# Mutating a minibinder against methylated-DNA--protein-cysteine methyltransferase

The starting design was a 66-residue minibinder that laid its third helix and the following loop across the target, the DNA repair protein methylated-DNA--protein-cysteine methyltransferase. All structures and outcomes here were computed, not measured.

Target sequence: MNTTTNATTSTTADGTVGTGTGTSTGTGTDTYWTSVDSPLGKLLLTAGPDGALTSLSVPGQKGGRSVREAWRQDPGPFRAAEEQLAAYFAGELEDFRLLLHTAGTPFREKVWAALGDIPYGATVSYGEIAARIGAPRAAVRAVGGAIGANPLLIVRPCHRVIGADGRLTGYAGGLDRKIHLLTHEGALRP

Starting binder sequence: PEALLRRILSENISPEEFFRLYREYLRDRGAFSEEDQEIIDEYAFFYRFYPDFFRDDDFFDDDDDQ

The predicted pose of the binder on its target:
């Protein structure tokens, strides 16, 4: 019960709050951001006041983020992420060790946590994710929805979830980027 | 409410049928558990954001014994 009841917010994206004129209560400089060059384009990273990453997105991402006026550009909170992303794309890092903070529904948080258990170079099906979180098989489309809403591309590896028949199906960053990531990891062969 | 939930979560439900039932669900949303509400709302997000995902053959194993 700590939410402000009088706030007016733009609700277009989880984890990127604070740019509406009606949200001035309690919103100061709570979001830091930076851009990181990568083979997928300029990655946009955000973090909360404690330096935990709250989002990682690619240019033109479906449902993606845009820098807000209230956010503060500062590369300082992102040095570990920048180093690990560089090492990942260089083929020198397989497991990210970063502080992450997301604010999804309990269902979304279960799904997003399960993404972290998929090893580098492996893939799993949407049905397997549903099974791992204890969701009924009928909820597989809802699992697909939550995976598509993942705010932390790459570091929470939603690109490693594919159809039971091996089809890539979709990716918030576009299928070309999903193919790139899976090929980079050795999970998909040209 | 149980009958509606079963129909909404049907593996073979079309997007058209889903949204017909979703509107019915919204009129009595409070009758559903919070967990069921979250799942149903994610179905709606799935169909709205990723319409190509609704091809059921891509997500479901034909065997129930996985």
């Amino acid at each position: 019960m700590n939410t402000t009841t009088n706030a007016t917010t733009s609700t277009t994206a989880d984890g990127t709050v604070g740019t509406g004129t009606g949200t001035s209560t309690g919103t100061g400089t709570d979001t830091y951001w930076t851009s990181v060059d990568s083979p997928l384009g300029k990655l946009l990273l955000t973090a909360g006041p404690d330096g935990a990453l709250t989002s990682l997105s690619v240019p033109g991402q479906k449902g993606g983020r845009s820098v807000r006026e209230a956010w503060r550009q500062d590369p300082g909170p992102f040095r570990a992420a920048e180093e690990q992303l560089a090492a990942y794309f260089a083929g020198e890092l397989e497991d990210f060790r970063l502080l992450l903070h997301t604010a999804g529904t309990p269902f979304r948080e279960k799904v997003w946590a399960a993404l972290g258990d998929i090893p580098y170079g492996a893939t799993v099906s949407y049905g397997e994710i549903a099974a791992r979180i204890g969701a009924p098989r009928a909820a597989v489309r809802a699992v697909g929805g939550a995976i598509g809403a993942n705010p932390l591309l790459i570091v929470r590896p939603c690109h490693r979830v594919i159809g039971a028949d091996g089809r890539l199906t979709g990716y918030a960053g576009g299928l070309d980027r999903k193919i790139h990531l899976l090929t980079h990891e050795g999970a998909l062969r040209p | 409410p149980e009958a509606l939930l079963r129909r909404i979560l049907s593996e073979n439900i079309s997007p058209e049928e889903f949204f017909r039932l979703y509107r019915e669900y919204l009129r009595d949303r409070g009758a559903f558990s919070e967990e069921d509400q979250e799942i149903i709302d994610e179905y709606a997000f799935f169909y709205r954001f990723y319409p190509d995902f609704f091809r059921d053959d891509d997500f479901f194993d034909d065997d129930d014994d996985q």

The binder's helix 3 ran from the target's Phe107 and Arg108 along a helical stretch rich in alanine and glycine, between Arg141 and Ala149. The loop beyond it reached the target's Tyr126 and Arg167, while the binder's Ser10 and Glu11 met target Arg137 and Arg141.

## Trial 1: E42F/R55Y

E42F/R55Y was predicted to be neutral. Binder Glu42 had rested against target Phe107 and Ala142, with a salt bridge to Arg108 and a hydrogen bond to the Ala146 backbone. The binder adopted another pose, with Phe42 on target Ala138 and Ala139, which may have offset those losses. Position 55 made no lasting contact in either design.

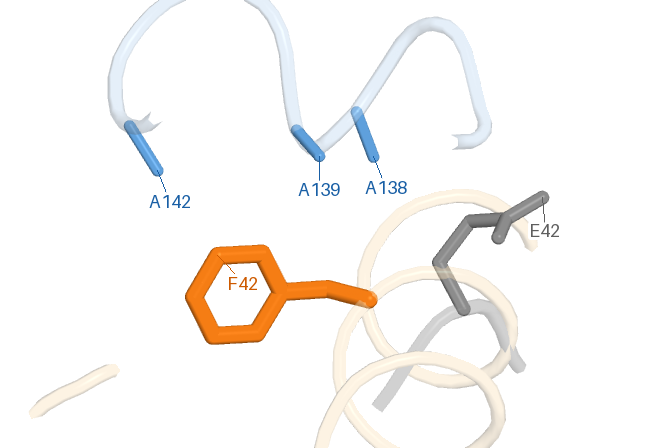
E42F near target Ala138, Ala139 and Ala142, with the old binder overlaid on the new pose (old side chain gray, new orange, target residues blue). These views use one predicted model apiece and draw its polar contacts as dashes; the discussion ignores those that don't recur across predictions.

## Trial 2: Y47W/D61N

Y47W/D61N scored about level with the running best. Trp47 lost the tyrosine's hydrogen bond to target Arg141, suggesting that this bond was dispensable. Asn61 grazed target Arg137, as the aspartate had, and also Ala164.

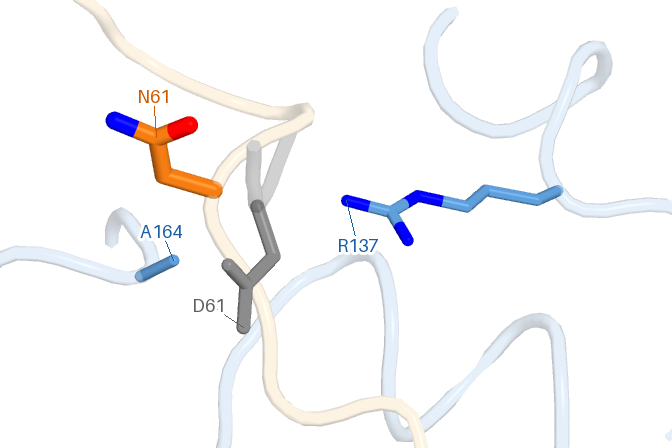
D61N beside target Arg137 and Ala164.

## Trial 3: E42A/F49N

The calculation disfavored E42A/F49N. Alanine removed the carboxylate that had paired with target Arg108, and asparagine removed the ring that had lain against target Lys62. The variant could not be placed reliably, and either mutation might have been responsible.

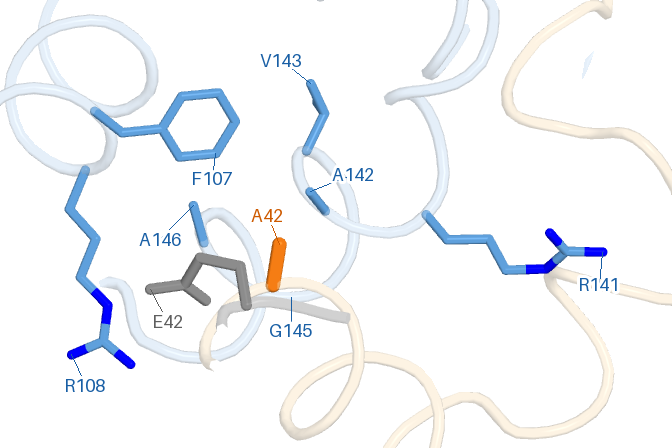
E42A on the earlier pose, near target Phe107, Arg108, Ala142 and Ala146.

## Trial 4: R55K

R55K left predicted binding essentially unchanged. Binder Arg55 had no persistent partner, and Lys55 kept its positive charge. It lay near target Arg167, but the like charges carried no evident cost.

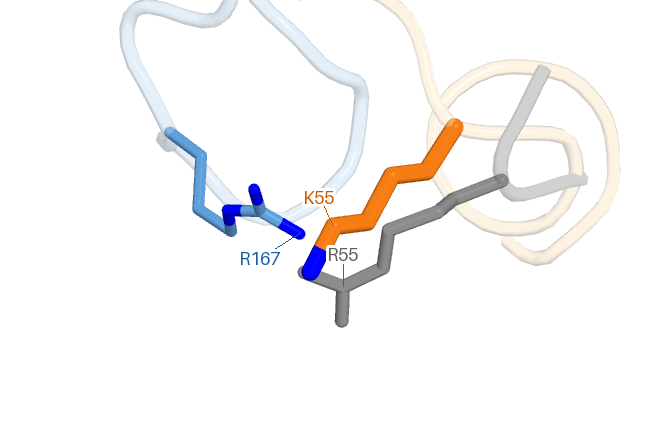
R55K near target Arg167.

## Trial 5: E42T/F60E

Predicted binding was much weaker with E42T/F60E. Threonine could not supply the salt bridge to target Arg108, and Glu60 put a charge where a ring had covered target Val140 and Arg141. No dependable pose emerged, and the two effects could not be separated.

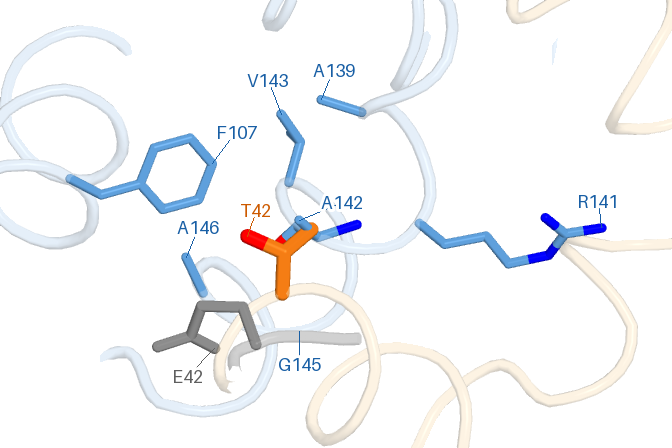
E42T on the earlier pose, near target Phe107, Ala142 and Ala146.

## Trial 6: E42A

E42A alone was predicted to be deleterious, and its placement was uncertain. Alanine probably offered too little, having neither glutamate's polar links to target Arg108 and Ala146 nor an aromatic ring's surface for an alternative pose.

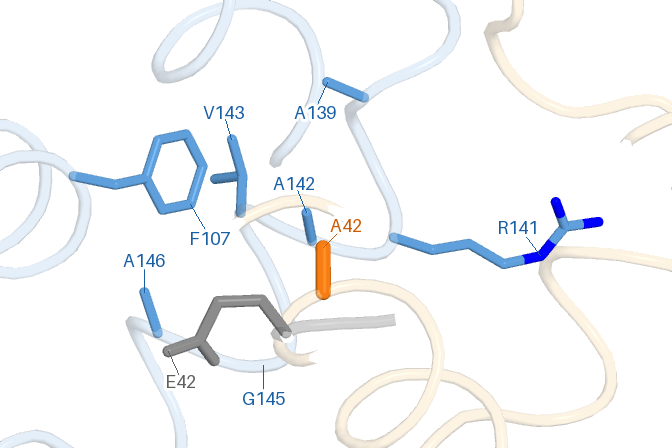
E42A on the earlier pose, near target Phe107, Ala142 and Ala146.

## Trial 7: F45Q/F60R

F45Q/F60R scored below the running best and gave no reliable pose. Binder Phe45 had covered target Gly145 and Ala149, and Phe60 had lain on Val140 and Arg141. Polar replacements plausibly suited these surfaces less well, and Arg60 may have repelled Arg141, though neither mutation was tested alone.

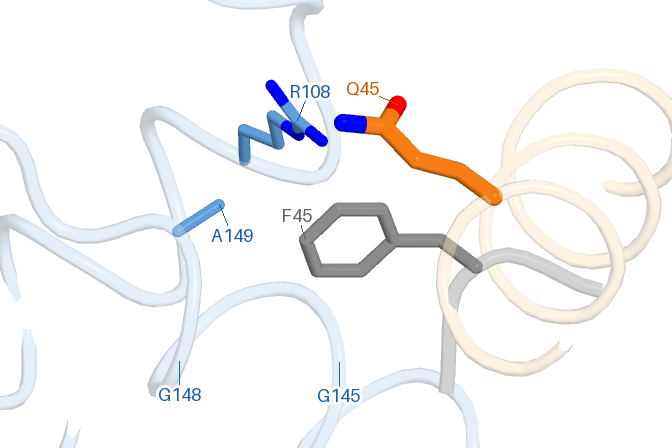
F45Q near target Arg108, Gly145, Gly148 and Ala149.

## Trial 8: I39L/E42Y

I39L/E42Y made little difference to predicted binding. The pose changed: Leu39 lost the isoleucine's contact with target Phe107, and Tyr42 moved onto target Ala138 and Ala139. As with Phe42, a ring seemed able to trade the salt bridge for nonpolar contact elsewhere.

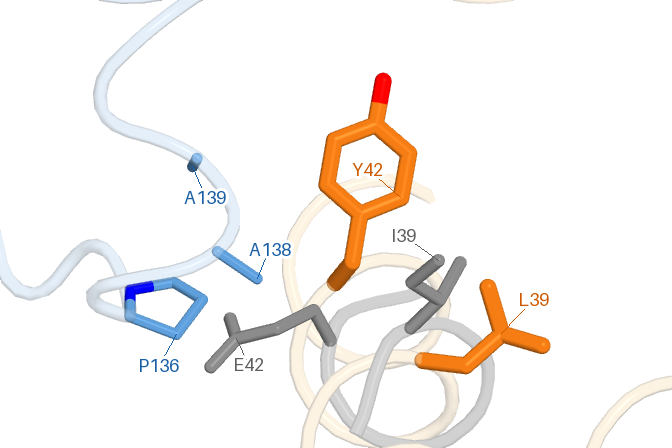
I39L/E42Y near target Pro136, Ala138 and Ala139, with the old binder overlaid on the new pose.

## Trial 9: E38K/F46L

E38K/F46L was predicted to impair binding severely. Binder Glu38 had nestled against target Thr105, Pro106 and Phe107 and hydrogen-bonded to the Phe107 backbone, a role that lysine would be unlikely to fill. Leu46 lacked the flat ring that had covered target Arg141, Gly144 and Gly145. Either loss could have mattered, and the pose was unresolved.

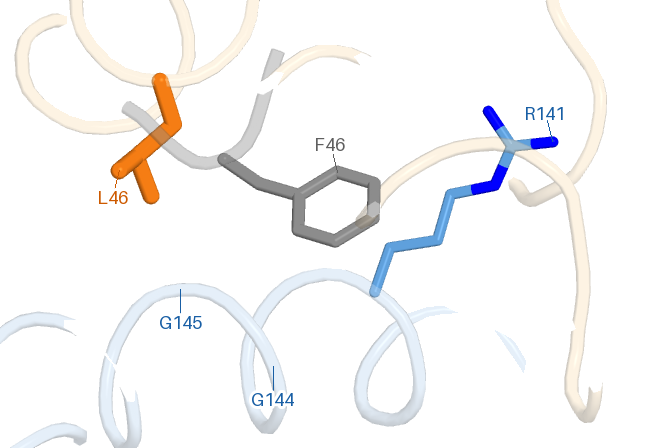
F46L beside target Arg141, Gly144 and Gly145.

## Trial 10: E42I

With E42I, predicted binding was weaker and the binder's position uncertain. Isoleucine could not reproduce glutamate's bonds to target Arg108 and Ala146. Nonpolar character alone was apparently insufficient, since this branched side chain did not compensate as the rings seemed to.

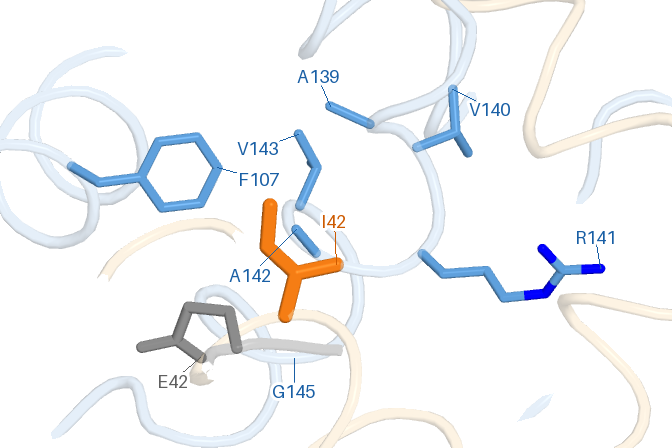
E42I on the earlier pose, near target Phe107, Ala142 and Gly145.

## Trial 11: Y47E

The calculation strongly disfavored Y47E. Binder Tyr47 had hydrogen-bonded to target Arg141, and although glutamate might in principle pair with arginine, no trustworthy pose resulted. Because tryptophan had been tolerated without that bond, the likelier problem was losing aromatic bulk or adding charge.

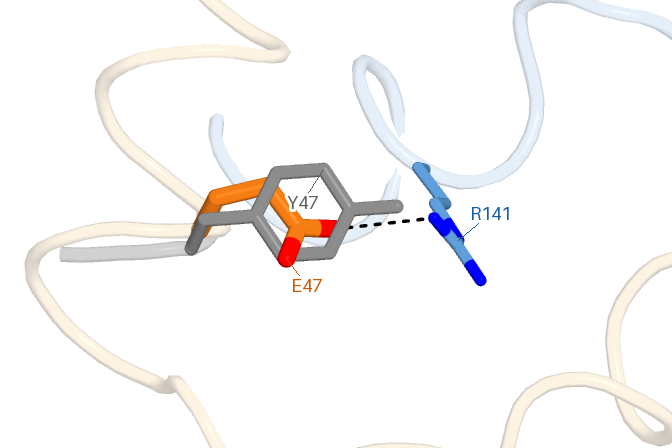
Y47E beside target Arg141.

## Trial 12: E35P

E35P scored below the running best, with no convincing placement. Binder Glu35 had only brushed target Lys110, so its contacts explained little. Proline lacks a backbone amide hydrogen and may have disturbed helix 3.

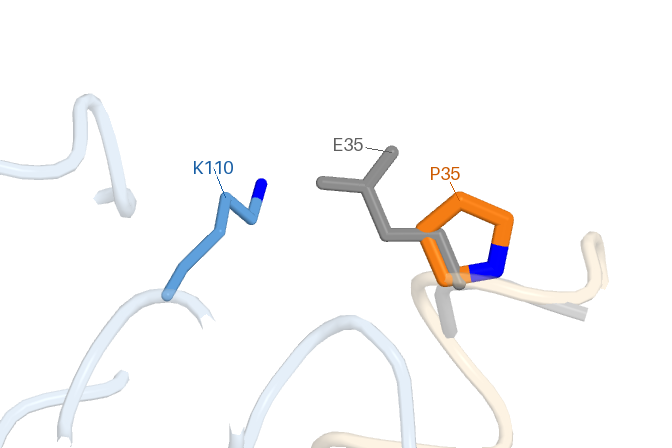
E35P near target Lys110.

## Trial 13: F53E

Predicted binding was much stronger with F53E, which became the running best. Binder Phe53 had lain on target Tyr126, Thr169 and Gly170. Glu53 instead formed a salt bridge with target Lys62 and a backbone hydrogen bond to Arg167.

Binder Phe54 took over the contacts with Tyr126 and Thr169, and Arg55 settled against Arg167, although binder Tyr50 lost its hydrogen bond to the target's Gly148 backbone. The gain probably came from adding a charge pair while a neighboring ring kept the vacated patch covered.

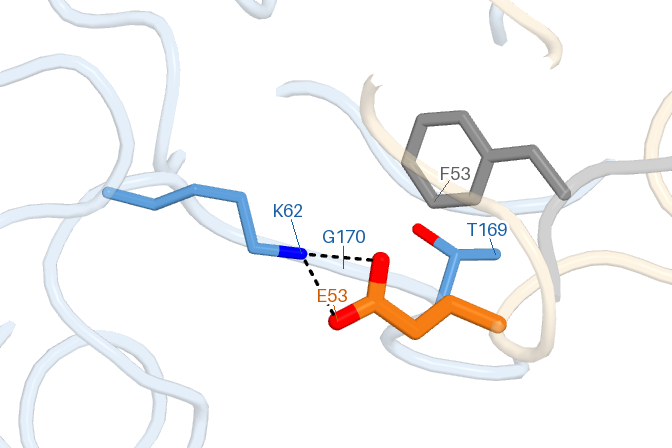
F53E near target Lys62, Thr169 and Gly170, with the old binder overlaid on the new pose.

## Trial 14: E42D/Y43A

E42D/Y43A was predicted to improve binding further and was carried forward alongside F53E. The shorter Asp42 kept the salt bridge to target Arg108 and the contacts with Phe107 and Ala142, but no longer reached Gly145 or Ala146. Ala43 touched only target Ala142, giving up the tyrosine's contacts with Ala139 and Arg141 and its hydrogen bond to the Ala138 backbone.

Binder Leu9 newly met target Ala138, and Ile39 reached Ala142. Smaller side chains may have let the surfaces fit more closely, but neither mutation could be credited alone.

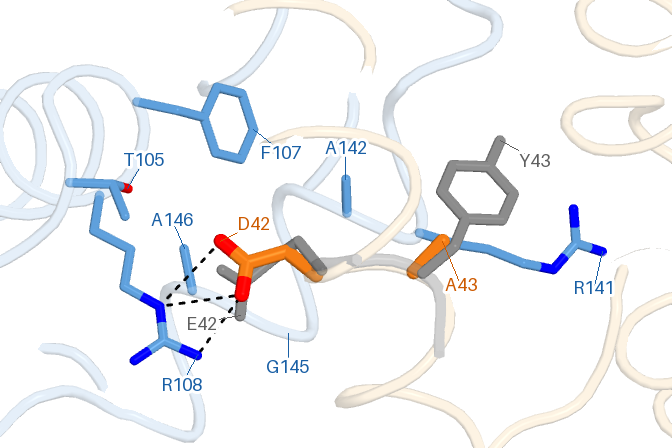
E42D/Y43A near target Phe107, Arg108, Arg141 and Ala142.

## Trial 15: R48L/D57S

R48L/D57S scored far below the new running best. Position 48 had no regular target contact before or after, and Ser57 removed a seemingly unfavorable charge near target Asp165. However, binder Glu53 lost its salt bridge to target Lys62, and Arg55 left Arg167. An indirect disturbance of the loop may have outweighed new contacts from binder Asp42 and Phe59.

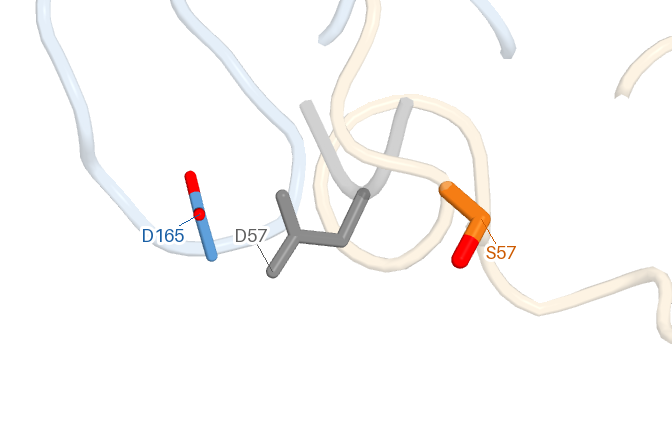
D57S near target Asp165.

## Trial 16: E11H

E11H was neutral in the calculation. His11 lost the salt bridge to target Arg137 but kept the backbone hydrogen bond to Arg141, and binder Phe60 also left Arg137. That charge pair therefore seemed to contribute little.

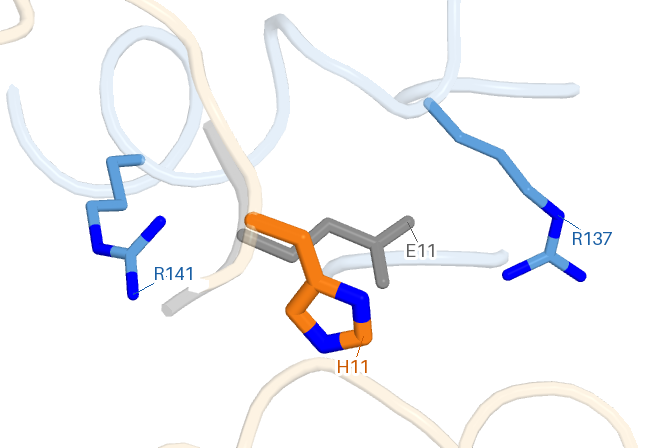
E11H beside target Arg137 and Arg141.

## Trial 17: E38D

E38D scored roughly the same as the running best. Asp38 still touched target Thr105 and Phe107, but lost the Pro106 contact and the hydrogen bond to the Phe107 backbone. Binder Leu9 and Ser10 also lost contacts. The shorter acid was apparently sufficient here.

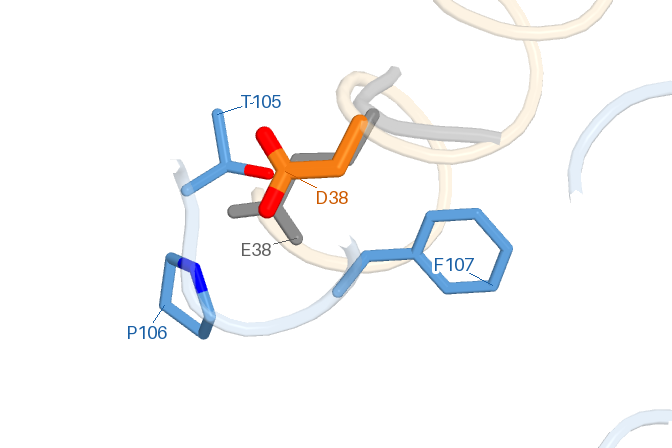
E38D beside target Thr105, Pro106 and Phe107.

## Trial 18: L9P/Y50F

L9P/Y50F was predicted to be deleterious. Phe50 retained the tyrosine's contacts with target Gly148 and Gly170, whereas Pro9 lost the leucine's contact with Ala138. Binder Ser10 and Glu11 lost their bonds to target Arg141 and Arg137, and gains elsewhere, including a salt bridge from binder Glu35 to target Lys110, did not compensate. This pattern pointed to proline distorting the end of helix 1, although it was not tested alone.

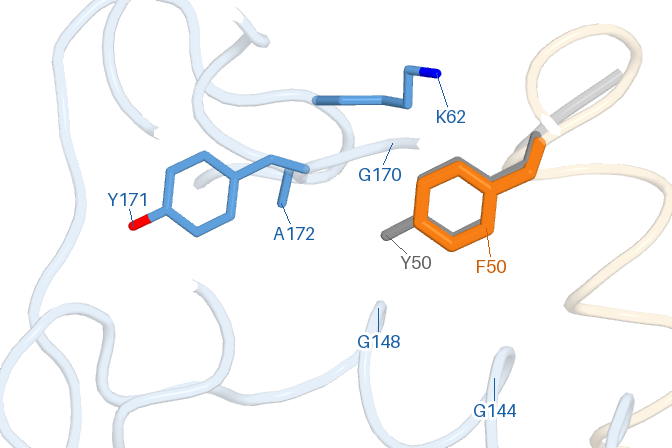
Y50F near target Gly148, Gly170 and Ala172.

## The best design

The best design carried E42D/Y43A/F53E. It scored far above the start, and its interface was predicted with confidence.

Final binder sequence: PEALLRRILSENISPEEFFRLYREYLRDRGAFSEEDQEIIDDAAFFYRFYPDEFRDDDFFDDDDDQ

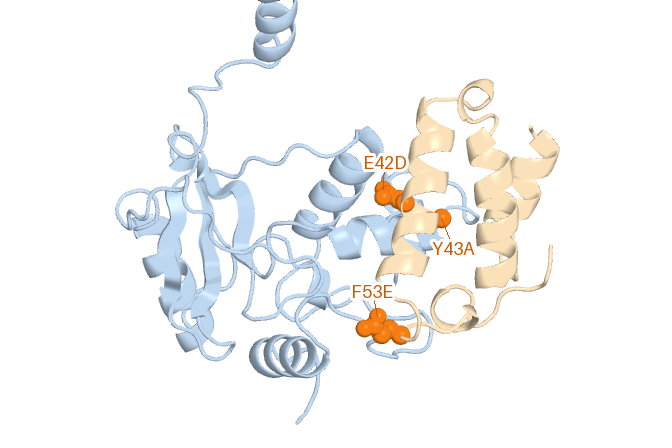
The final complex, with the target pale blue, the binder pale orange and the mutated side chains as orange spheres.

## What the target wants from a binder

The predictions favored acids facing the target's basic residues: binder Asp42 at Arg108 and Glu53 at Lys62. Position 38 accepted either acid beside target Thr105 and Phe107. A small residue at 43, against target Ala142, was favored in combination with Asp42.

Binder aromatics covered much of the remaining site: Phe45, Phe46, Phe49 and Tyr50 along the target's glycine-rich helix, Tyr47 at Arg141, Phe54 at Tyr126 and Thr169, and Phe59 and Phe60 around Val140. Variants replacing the rings at 45, 46, 49 or 60 were all disfavored, though each carried a second mutation.

The predictions argued against alanine or isoleucine at 42, glutamate at 47, and proline at 35 and probably 9. They also urged caution with residues that look idle, since changing 48 and 57 together cost the Lys62 salt bridge and much of the predicted binding.